Design review of a minibinder against a Priestia DUF1659 protein

The binder covers a surface of a DUF1659 domain-containing protein from Priestia that takes in one face of a helix, a neighbouring strand and their adjoining loops. All structures and binding outcomes here come from computational prediction, and none is a laboratory measurement.

Target sequence: MLQTRKLRLVFLEGTNEKGNPIYAFKTYNTKASSTEDQLYKAANSLASLQSLPLERVEQNDVHFIVE

Starting design, an 80-residue minibinder: NSLFKDLLNGRVPALTISRMSARDFQRLFRITRRRLKKARGDPREARAIIRLLAKIEAILEVLEPGSGGVEERSAAAANQ

Here is the predicted structure of the unmutated complex.
Amino acid sequence: MLQTRKLRLVFLEGTNEKGNPIYAFKTYNTKASSTEDQLYKAANSLASLQSLPLERVEQNDVHFIVE
Amino acid sequence: NSLFKDLLNGRVPALTISRMSARDFQRLFRITRRRLKKARGDPREARAIIRLLAKIEAILEVLEPGSGGVEERSAAAANQ
């Protein structure tokens, strides 16, 4: 059973002197009941409130093995 | 206030957004709803406020009620 769900947003923060991208990571604890569609909608909402380009959205799930 | 205007225009620094807890978004929702009542005579402002409310609602729909501050500090360290 899913016990924890985390949403991680990866933003492009800029490039370094060599032209390689610099990323900023923002991780949120979300309800285990959240659907992927709800997470995607929330991620886009968060991205639209600020100016950095959203590079990708990641989901991290932990399932506990319990009796 | 200037944060509210920046939110309406999508111009808040990413660090500022990343430091907001679920409680901060709840407070923002209440403030934004109050502002909508004052914007009755301005259809453009009212539409922008309604769009902002929808965004905040979508965010609050997924956040844990006690979520706040725990993972935002690791964003810079996670650049590795």

At the start, binder Leu7, Ile17, Phe25 and Ile59 gather around Leu46 and Leu49 of the target helix, while binder Val62 sits against its earlier turns. The binder's backbone around positions 61 to 64 hydrogen-bonds to target Asn29 and Lys31. Every substitution is in the binder, and each round is built on and compared with the working design, the best one so far.

Round 1 introduces Ala14Thr and Ala75Gly, and the pair outperforms the starting design in silico. Thr14, in the second helix, keeps alanine's packing against target Gln50 and Leu52, reaches Phe11 and hydrogen-bonds to Gln50. Its methyl and hydroxyl groups plausibly suit this partly polar patch. Strand position 75 only grazes the target before and after, though its contribution cannot be separated. Both substitutions carry forward.

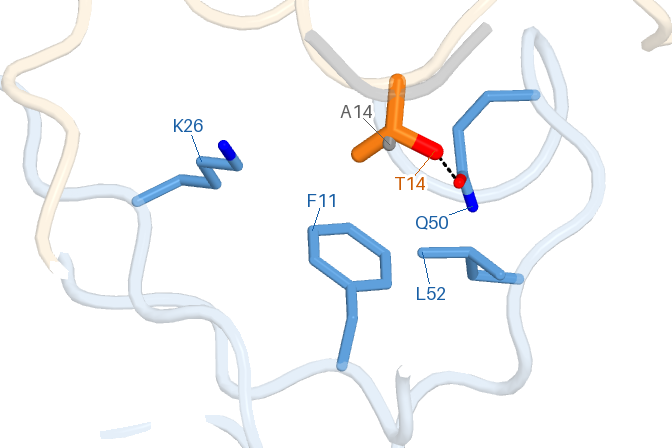
Ala14Thr, with the old side chain gray, the new one orange, and target Phe11, Lys26, Gln50 and Leu52 blue. Here and below, any dashes link polar atoms that lie close in one sampled model; the text follows the consensus of the predictions, so the two can differ.

With Glu45Arg and Gly68Ala, round 2 underperforms in silico and is dropped. Helix position 45 makes no lasting target contact either way, and loop position 68 loses only a faint touch on target Thr27. Elsewhere, binder Arg73 gains packing on target Ala24, but binder Val12 loses its backbone hydrogen bond to target Leu49, so the cost may be indirect.

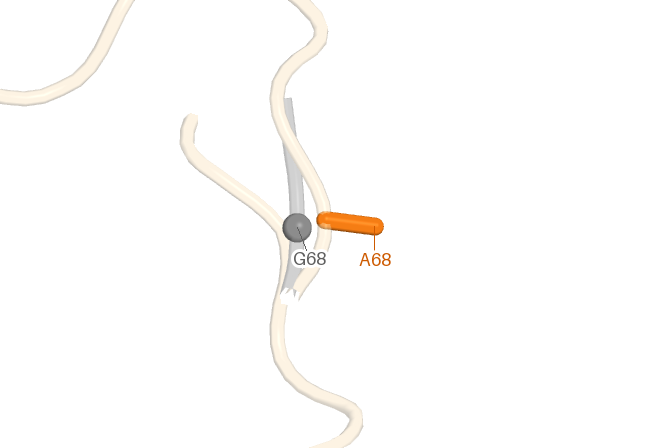
Gly68Ala, with no target residue near enough to draw.

Round 3, Leu15Asp and Glu64Phe, comes out about level and is not kept. Position 15 stays out of contact. Phe64 reproduces glutamate's backbone bond to target Asn29 and its packing from Asn29 to Lys31, suggesting that this loop position does not need a negative charge.

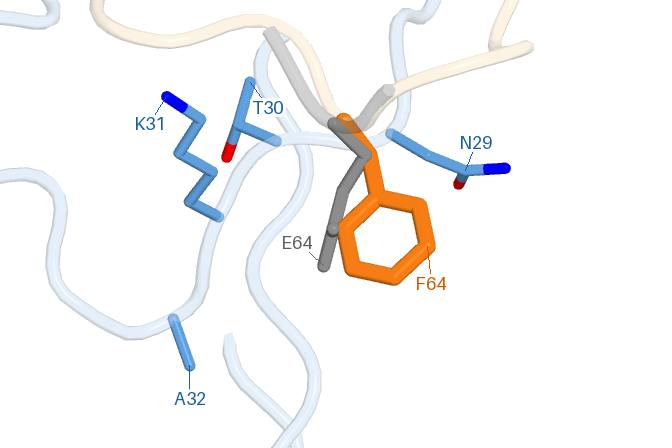
Glu64Phe beside target Asn29, Thr30 and Lys31.

Val12Leu and Lys55Pro, in round 4, underperform by a wide margin in silico and are discarded. Leu12 keeps the backbone bond to target Leu49 and adds packing there. Pro55 still meets target Ser45 but loses lysine's packing and hydrogen bond with Ser48. Proline lacks a backbone NH and may also distort the fourth helix, making it the likelier cause.

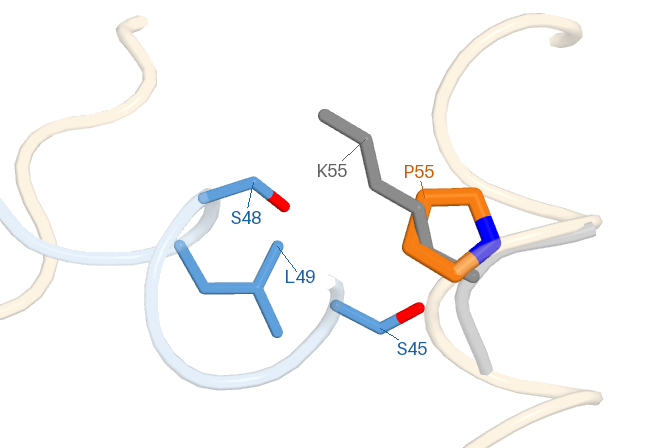
Lys55Pro beside target Ser45, Ser48 and Leu49.

Round 5 pairs Ser18Glu with Ser74Ile and roughly matches the working design, which stands. Glu18 stays against target Lys26 and adds a hydrogen bond involving the backbone. In the binder's strand, Ile74 loses serine's backbone pairing with target Tyr23 and most of its contact with target Phe25. Gain and loss may cancel.

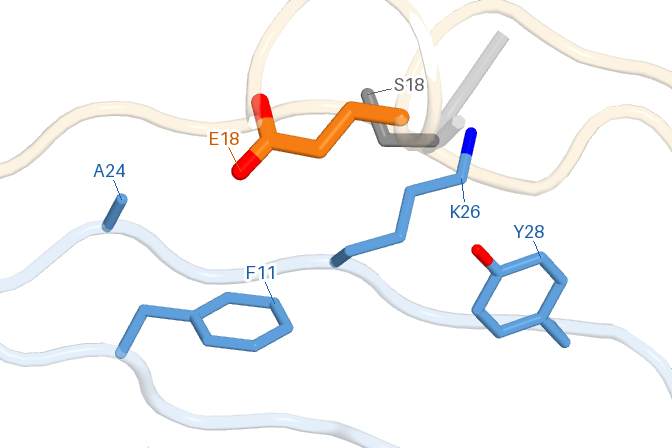
Ser18Glu near target Phe11, Ala24, Lys26 and Tyr28.

In round 6, Leu7Met with Val62Arg underperforms in silico and is set aside. Met7 rests on target Leu49 as leucine does. Arg62 gains hydrogen bonds to target Ser34 and Gln38, but gives up valine's contact with Thr30 and brings positive charge close to Lys31. Binder Glu61 also loses its hold on target Gln38. Repulsion and crowding may outweigh the new bonds.

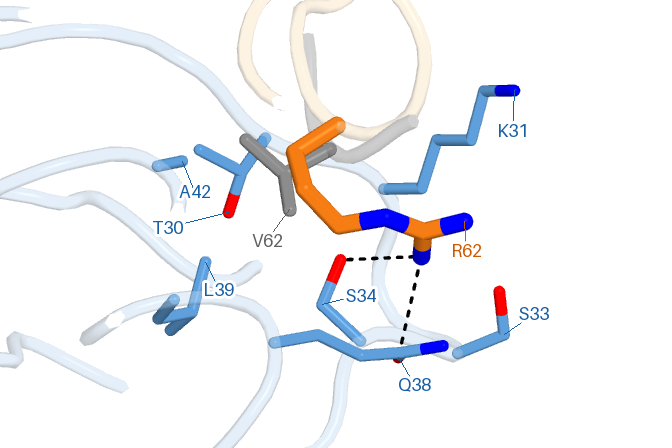
Val62Arg among target Thr30, Lys31, Ser34, Gln38, Leu39 and Ala42.

Round 7 tries Phe25Ile and Leu63Ala, which underperform heavily in silico and are rejected. In the third helix, Ile25 no longer reaches target Leu46, and in the loop, Ala63 loses leucine's packing against target Tyr28. Both smaller side chains probably leave hydrophobic surface uncovered, though their shares of the loss are unknown.

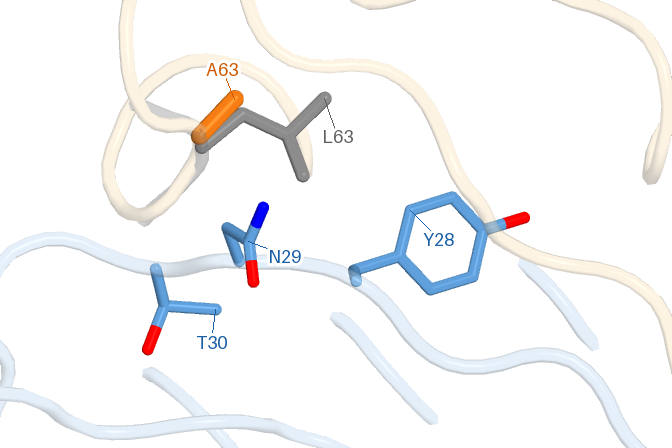
Leu63Ala beside target Tyr28, Asn29 and Thr30.

Gly10Leu and Glu71Asp make up round 8, which underperforms in silico and is not retained. Leu10, like glycine, only skims the end of the target helix, and Asp71 preserves the salt bridge to target Lys26. These local contacts explain little, although binder Lys55 loses packing on target Ser48 and binder Glu61 parts from target Gln38.

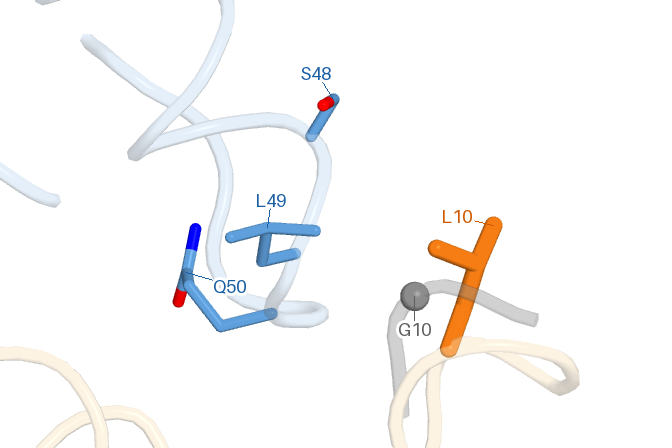
Gly10Leu near target Ser48, Leu49 and Gln50.

Round 9 combines Ala58Trp, Ile59Leu, Glu61Ser and Val62Asn in the fourth helix and underperforms severely in silico. Trp58 gains contact with target Gln38, Lys41 and Ala42, Leu59 trades target Ser45 for Ala42, and Ser61 lets go of target Gln38. Asn62 hydrogen-bonds to target Ser34 but retains valine's packing only at Leu39. A polar amide may fit this niche poorly, though no substitution is isolated. None is kept.

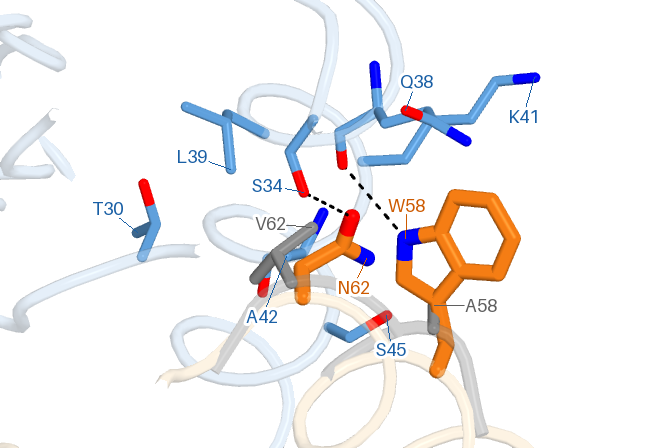
Val62Asn and Ala58Trp with target Ser34, Gln38, Leu39, Lys41 and Ala42.

Thr14Lys, Ile17Val, Thr32Tyr and Glu64Pro together underperform in silico in round 10 and are dropped. Val17 still meets target Leu49, and position 32 remains out of contact. Lys14 reduces threonine's contacts to a brush with target Gln50, while Pro64, having no NH to donate, loses the backbone bond to target Asn29. Either could matter, as could the lost links from binder Leu7 and Val12 to target Leu49 and from binder Glu61 to target Lys31.

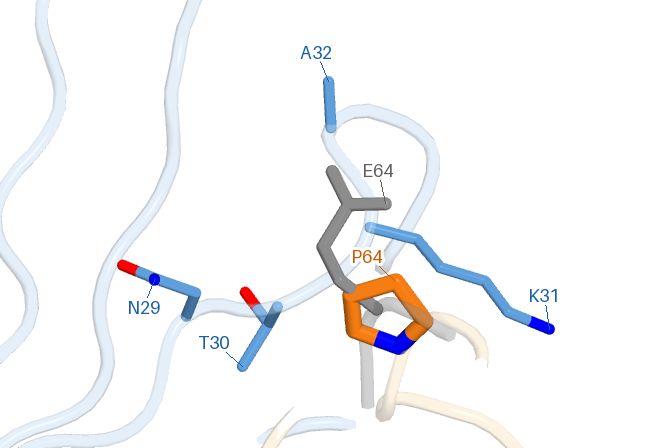
Glu64Pro beside target Asn29, Thr30 and Lys31.

Round 11 brings Gly10Val and Val70Trp, and it underperforms in silico, leaving the working design unchanged. Trp70 keeps the backbone bond to target Thr27, and Val10 loses only glycine's fleeting contacts. Taken with round 8, this hints that the loop at position 10 benefits from glycine's flexibility.

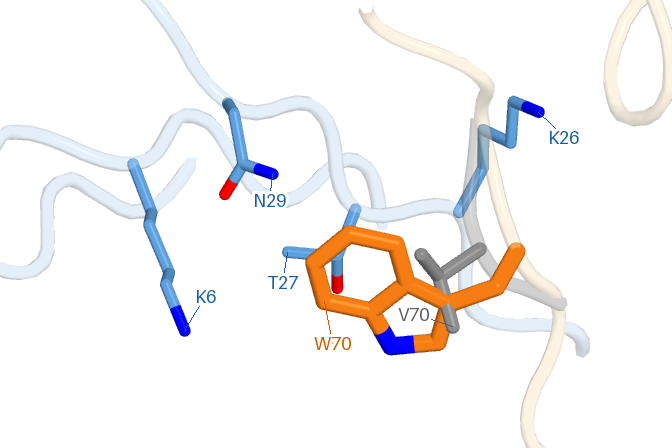
Val70Trp near target Lys6, Lys26, Thr27 and Asn29.

For Ser18Trp and Ser74Tyr, round 12 shows no clear change, and neither is adopted. Trp18 extends from target Lys26 across Ala24 and Phe11, but binder Thr14 loses its own contact with Phe11, and Tyr74 gives up the backbone pairing with target Tyr23. The pair seems to exchange contacts without net benefit.

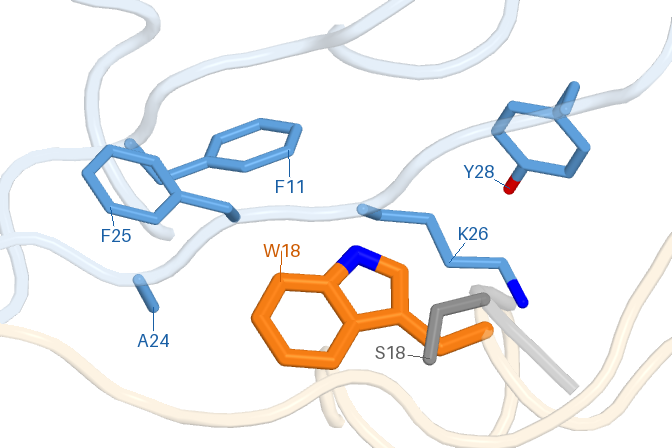
Ser18Trp with target Phe11, Ala24 and Lys26.

Round 13, with Val12Leu, Ser18Trp, Glu64Trp and Glu72Leu, performs on a par with the working design and is not kept. Trp18 again takes over target Phe11 from binder Thr14. Leu12 and Trp64 preserve their backbone bonds, while Leu72 loses the one to target Phe25 and binder Gly10 gains one to target Gln50. The tolerance of Leu12 here points further toward proline as the problem in round 4.

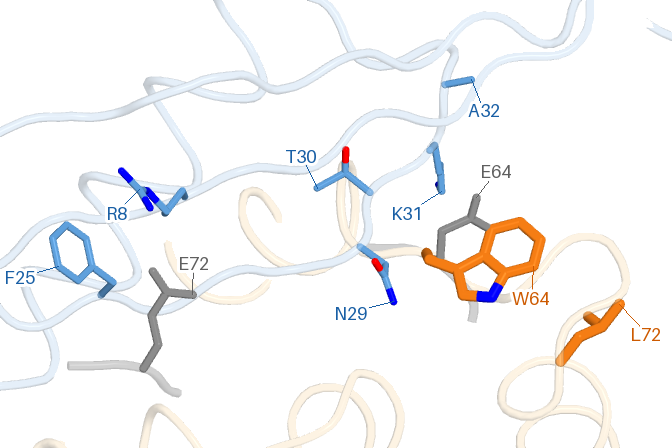
Glu64Trp and Glu72Leu with target Arg8, Phe25, Asn29, Thr30 and Lys31.

Phe25Met and Glu72Gln leave the prediction much the same in round 14, so the working design stays. Gln72 swaps backbone pairing with target Phe25 for packing against it. Binder Met25 only brushes target Leu46, so close aromatic contact there seems dispensable, which shifts suspicion in round 7 toward Leu63Ala.

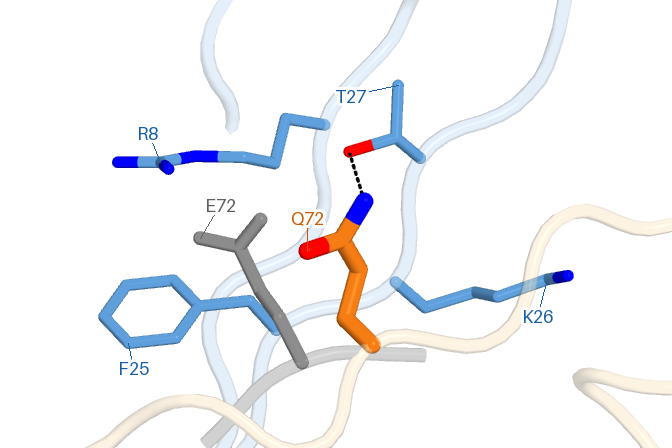
Glu72Gln near target Arg8, Phe25, Lys26 and Thr27.

Round 15 tests Phe25Tyr and Val62Phe, which underperform sharply in silico and are discarded. Tyr25 has only glancing contact with target Leu46 and Leu49. Phe62 reaches the target's Leu7, Tyr28 and Leu46 but leaves Ser34 and Gln38, and binder Glu61 also loses Gln38. The ring may be too large for the niche that valine fills, despite its new contacts.

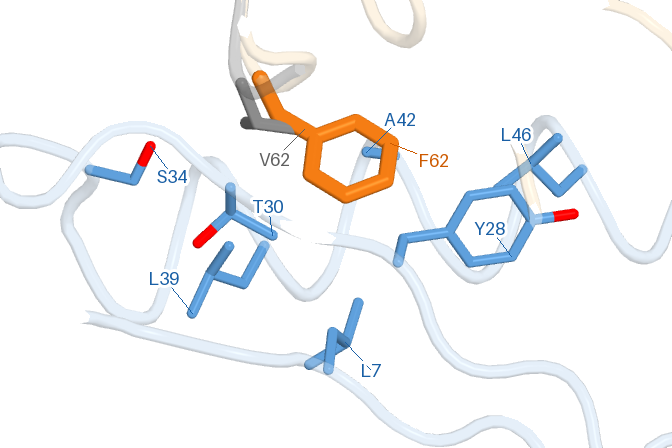
Val62Phe among target Leu7, Tyr28, Thr30, Leu39, Ala42 and Leu46.

In round 16, Val12Ala, Lys55Asn, Glu64Ala and Gly69Ala outperform the working design in silico, and all carry forward. Asn55 hydrogen-bonds to target Ser45 as well as Ser48, lysine's partner, and a short amide plausibly suits these neighbouring hydroxyls. Ala12 and Ala64 preserve the backbone bonds to target Leu49 and Asn29, while Ala69 sheds only faint contacts. The credit belongs to the set as a whole.

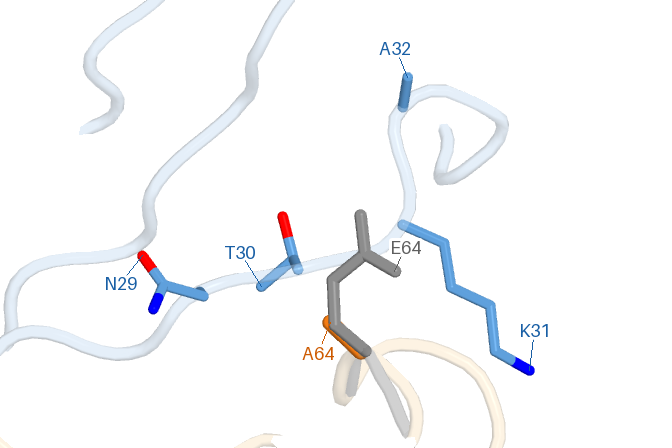
Glu64Ala beside target Asn29, Thr30 and Lys31.

Lys5Glu, Ile17Val, Lys37Arg and Val70Gln, in round 17, run about even with the new working design and are not adopted. Positions 5 and 37 stay off the interface. Val17 holds target Leu49 and adds Gln50, while Gln70 exchanges packing on target Tyr28 for a backbone bond to Thr27, apparently an even trade.

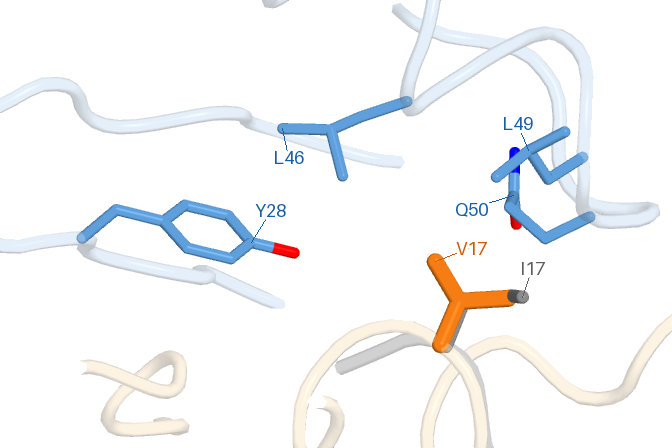
Ile17Val near target Tyr28, Leu46, Leu49 and Gln50.

Round 18 applies Arg11Tyr, Thr14Lys, Arg73Lys and Ala77Glu, and the result greatly underperforms in silico and is rejected. Lys14 loses all of threonine's contacts, Lys73 loses the backbone pairing with target Phe25, and binder Ala12 loses its bond to target Leu49. Positions 11 and 77 have little contact to lose. The resemblance to round 10 suggests that a long, charged side chain at 14 unsettles this end of the interface.

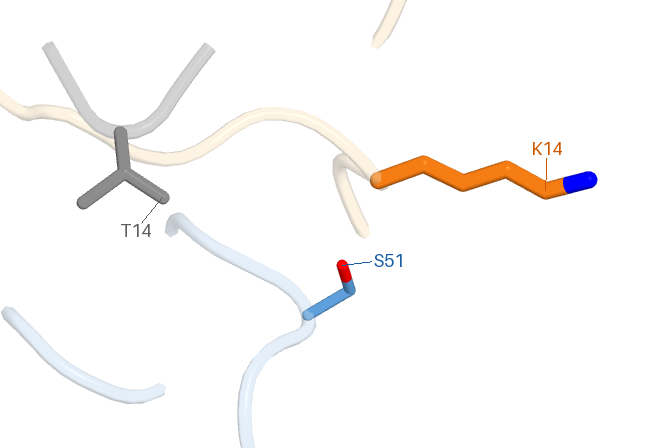
Thr14Lys near target Ser51, with the old binder laid onto the new pose.

The best design overall comes from round 16. It carries Val12Ala, Ala14Thr, Lys55Asn, Glu64Ala, Gly69Ala and Ala75Gly, far outperforms the start in silico and has a confidently predicted interface.

Final sequence: NSLFKDLLNGRAPTLTISRMSARDFQRLFRITRRRLKKARGDPREARAIIRLLANIEAILEVLAPGSGAVEERSGAAANQ

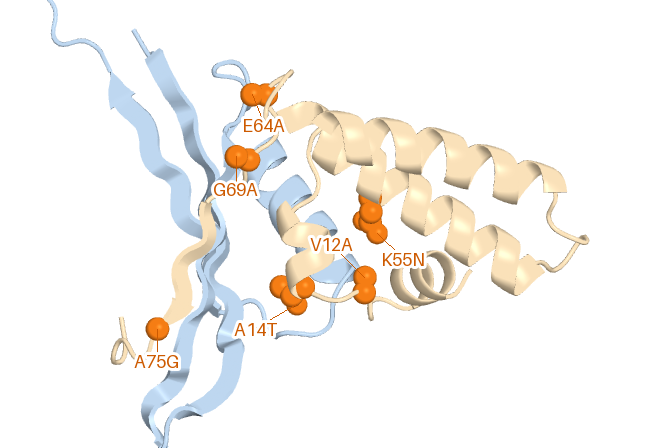
The whole final complex, with the target pale blue, the binder pale orange and side chains that differ from the start as orange spheres.

Against this target, the predictions favor a hydrophobic centre bordered by short polar side chains. Binder Leu7, Ile17, Phe25 and Ile59 cover target Leu46 and Leu49, with valine tolerated at 17 and methionine at 25. Binder Leu63 covers target Tyr28, and a compact, nonpolar valine at 62 fits beside target Leu39 and Ala42. At the border, the favored design uses threonine at 14 to bond with target Gln50 and asparagine at 55 to bond with target Ser45 and Ser48. Backbone hydrogen bonds from binder positions 10, 12, 62, 64, 71 and 73 complete the interface, and extra bulk at 12, 18 or 64 brings no evident predicted gain.

Because the substitutions come in groups, each preference remains an inference. With that limit, the predictions favor keeping glycine at 10 and avoiding proline at 55 or 64, lysine at 14, alanine at 63, and charged, polar or aromatic side chains at 62.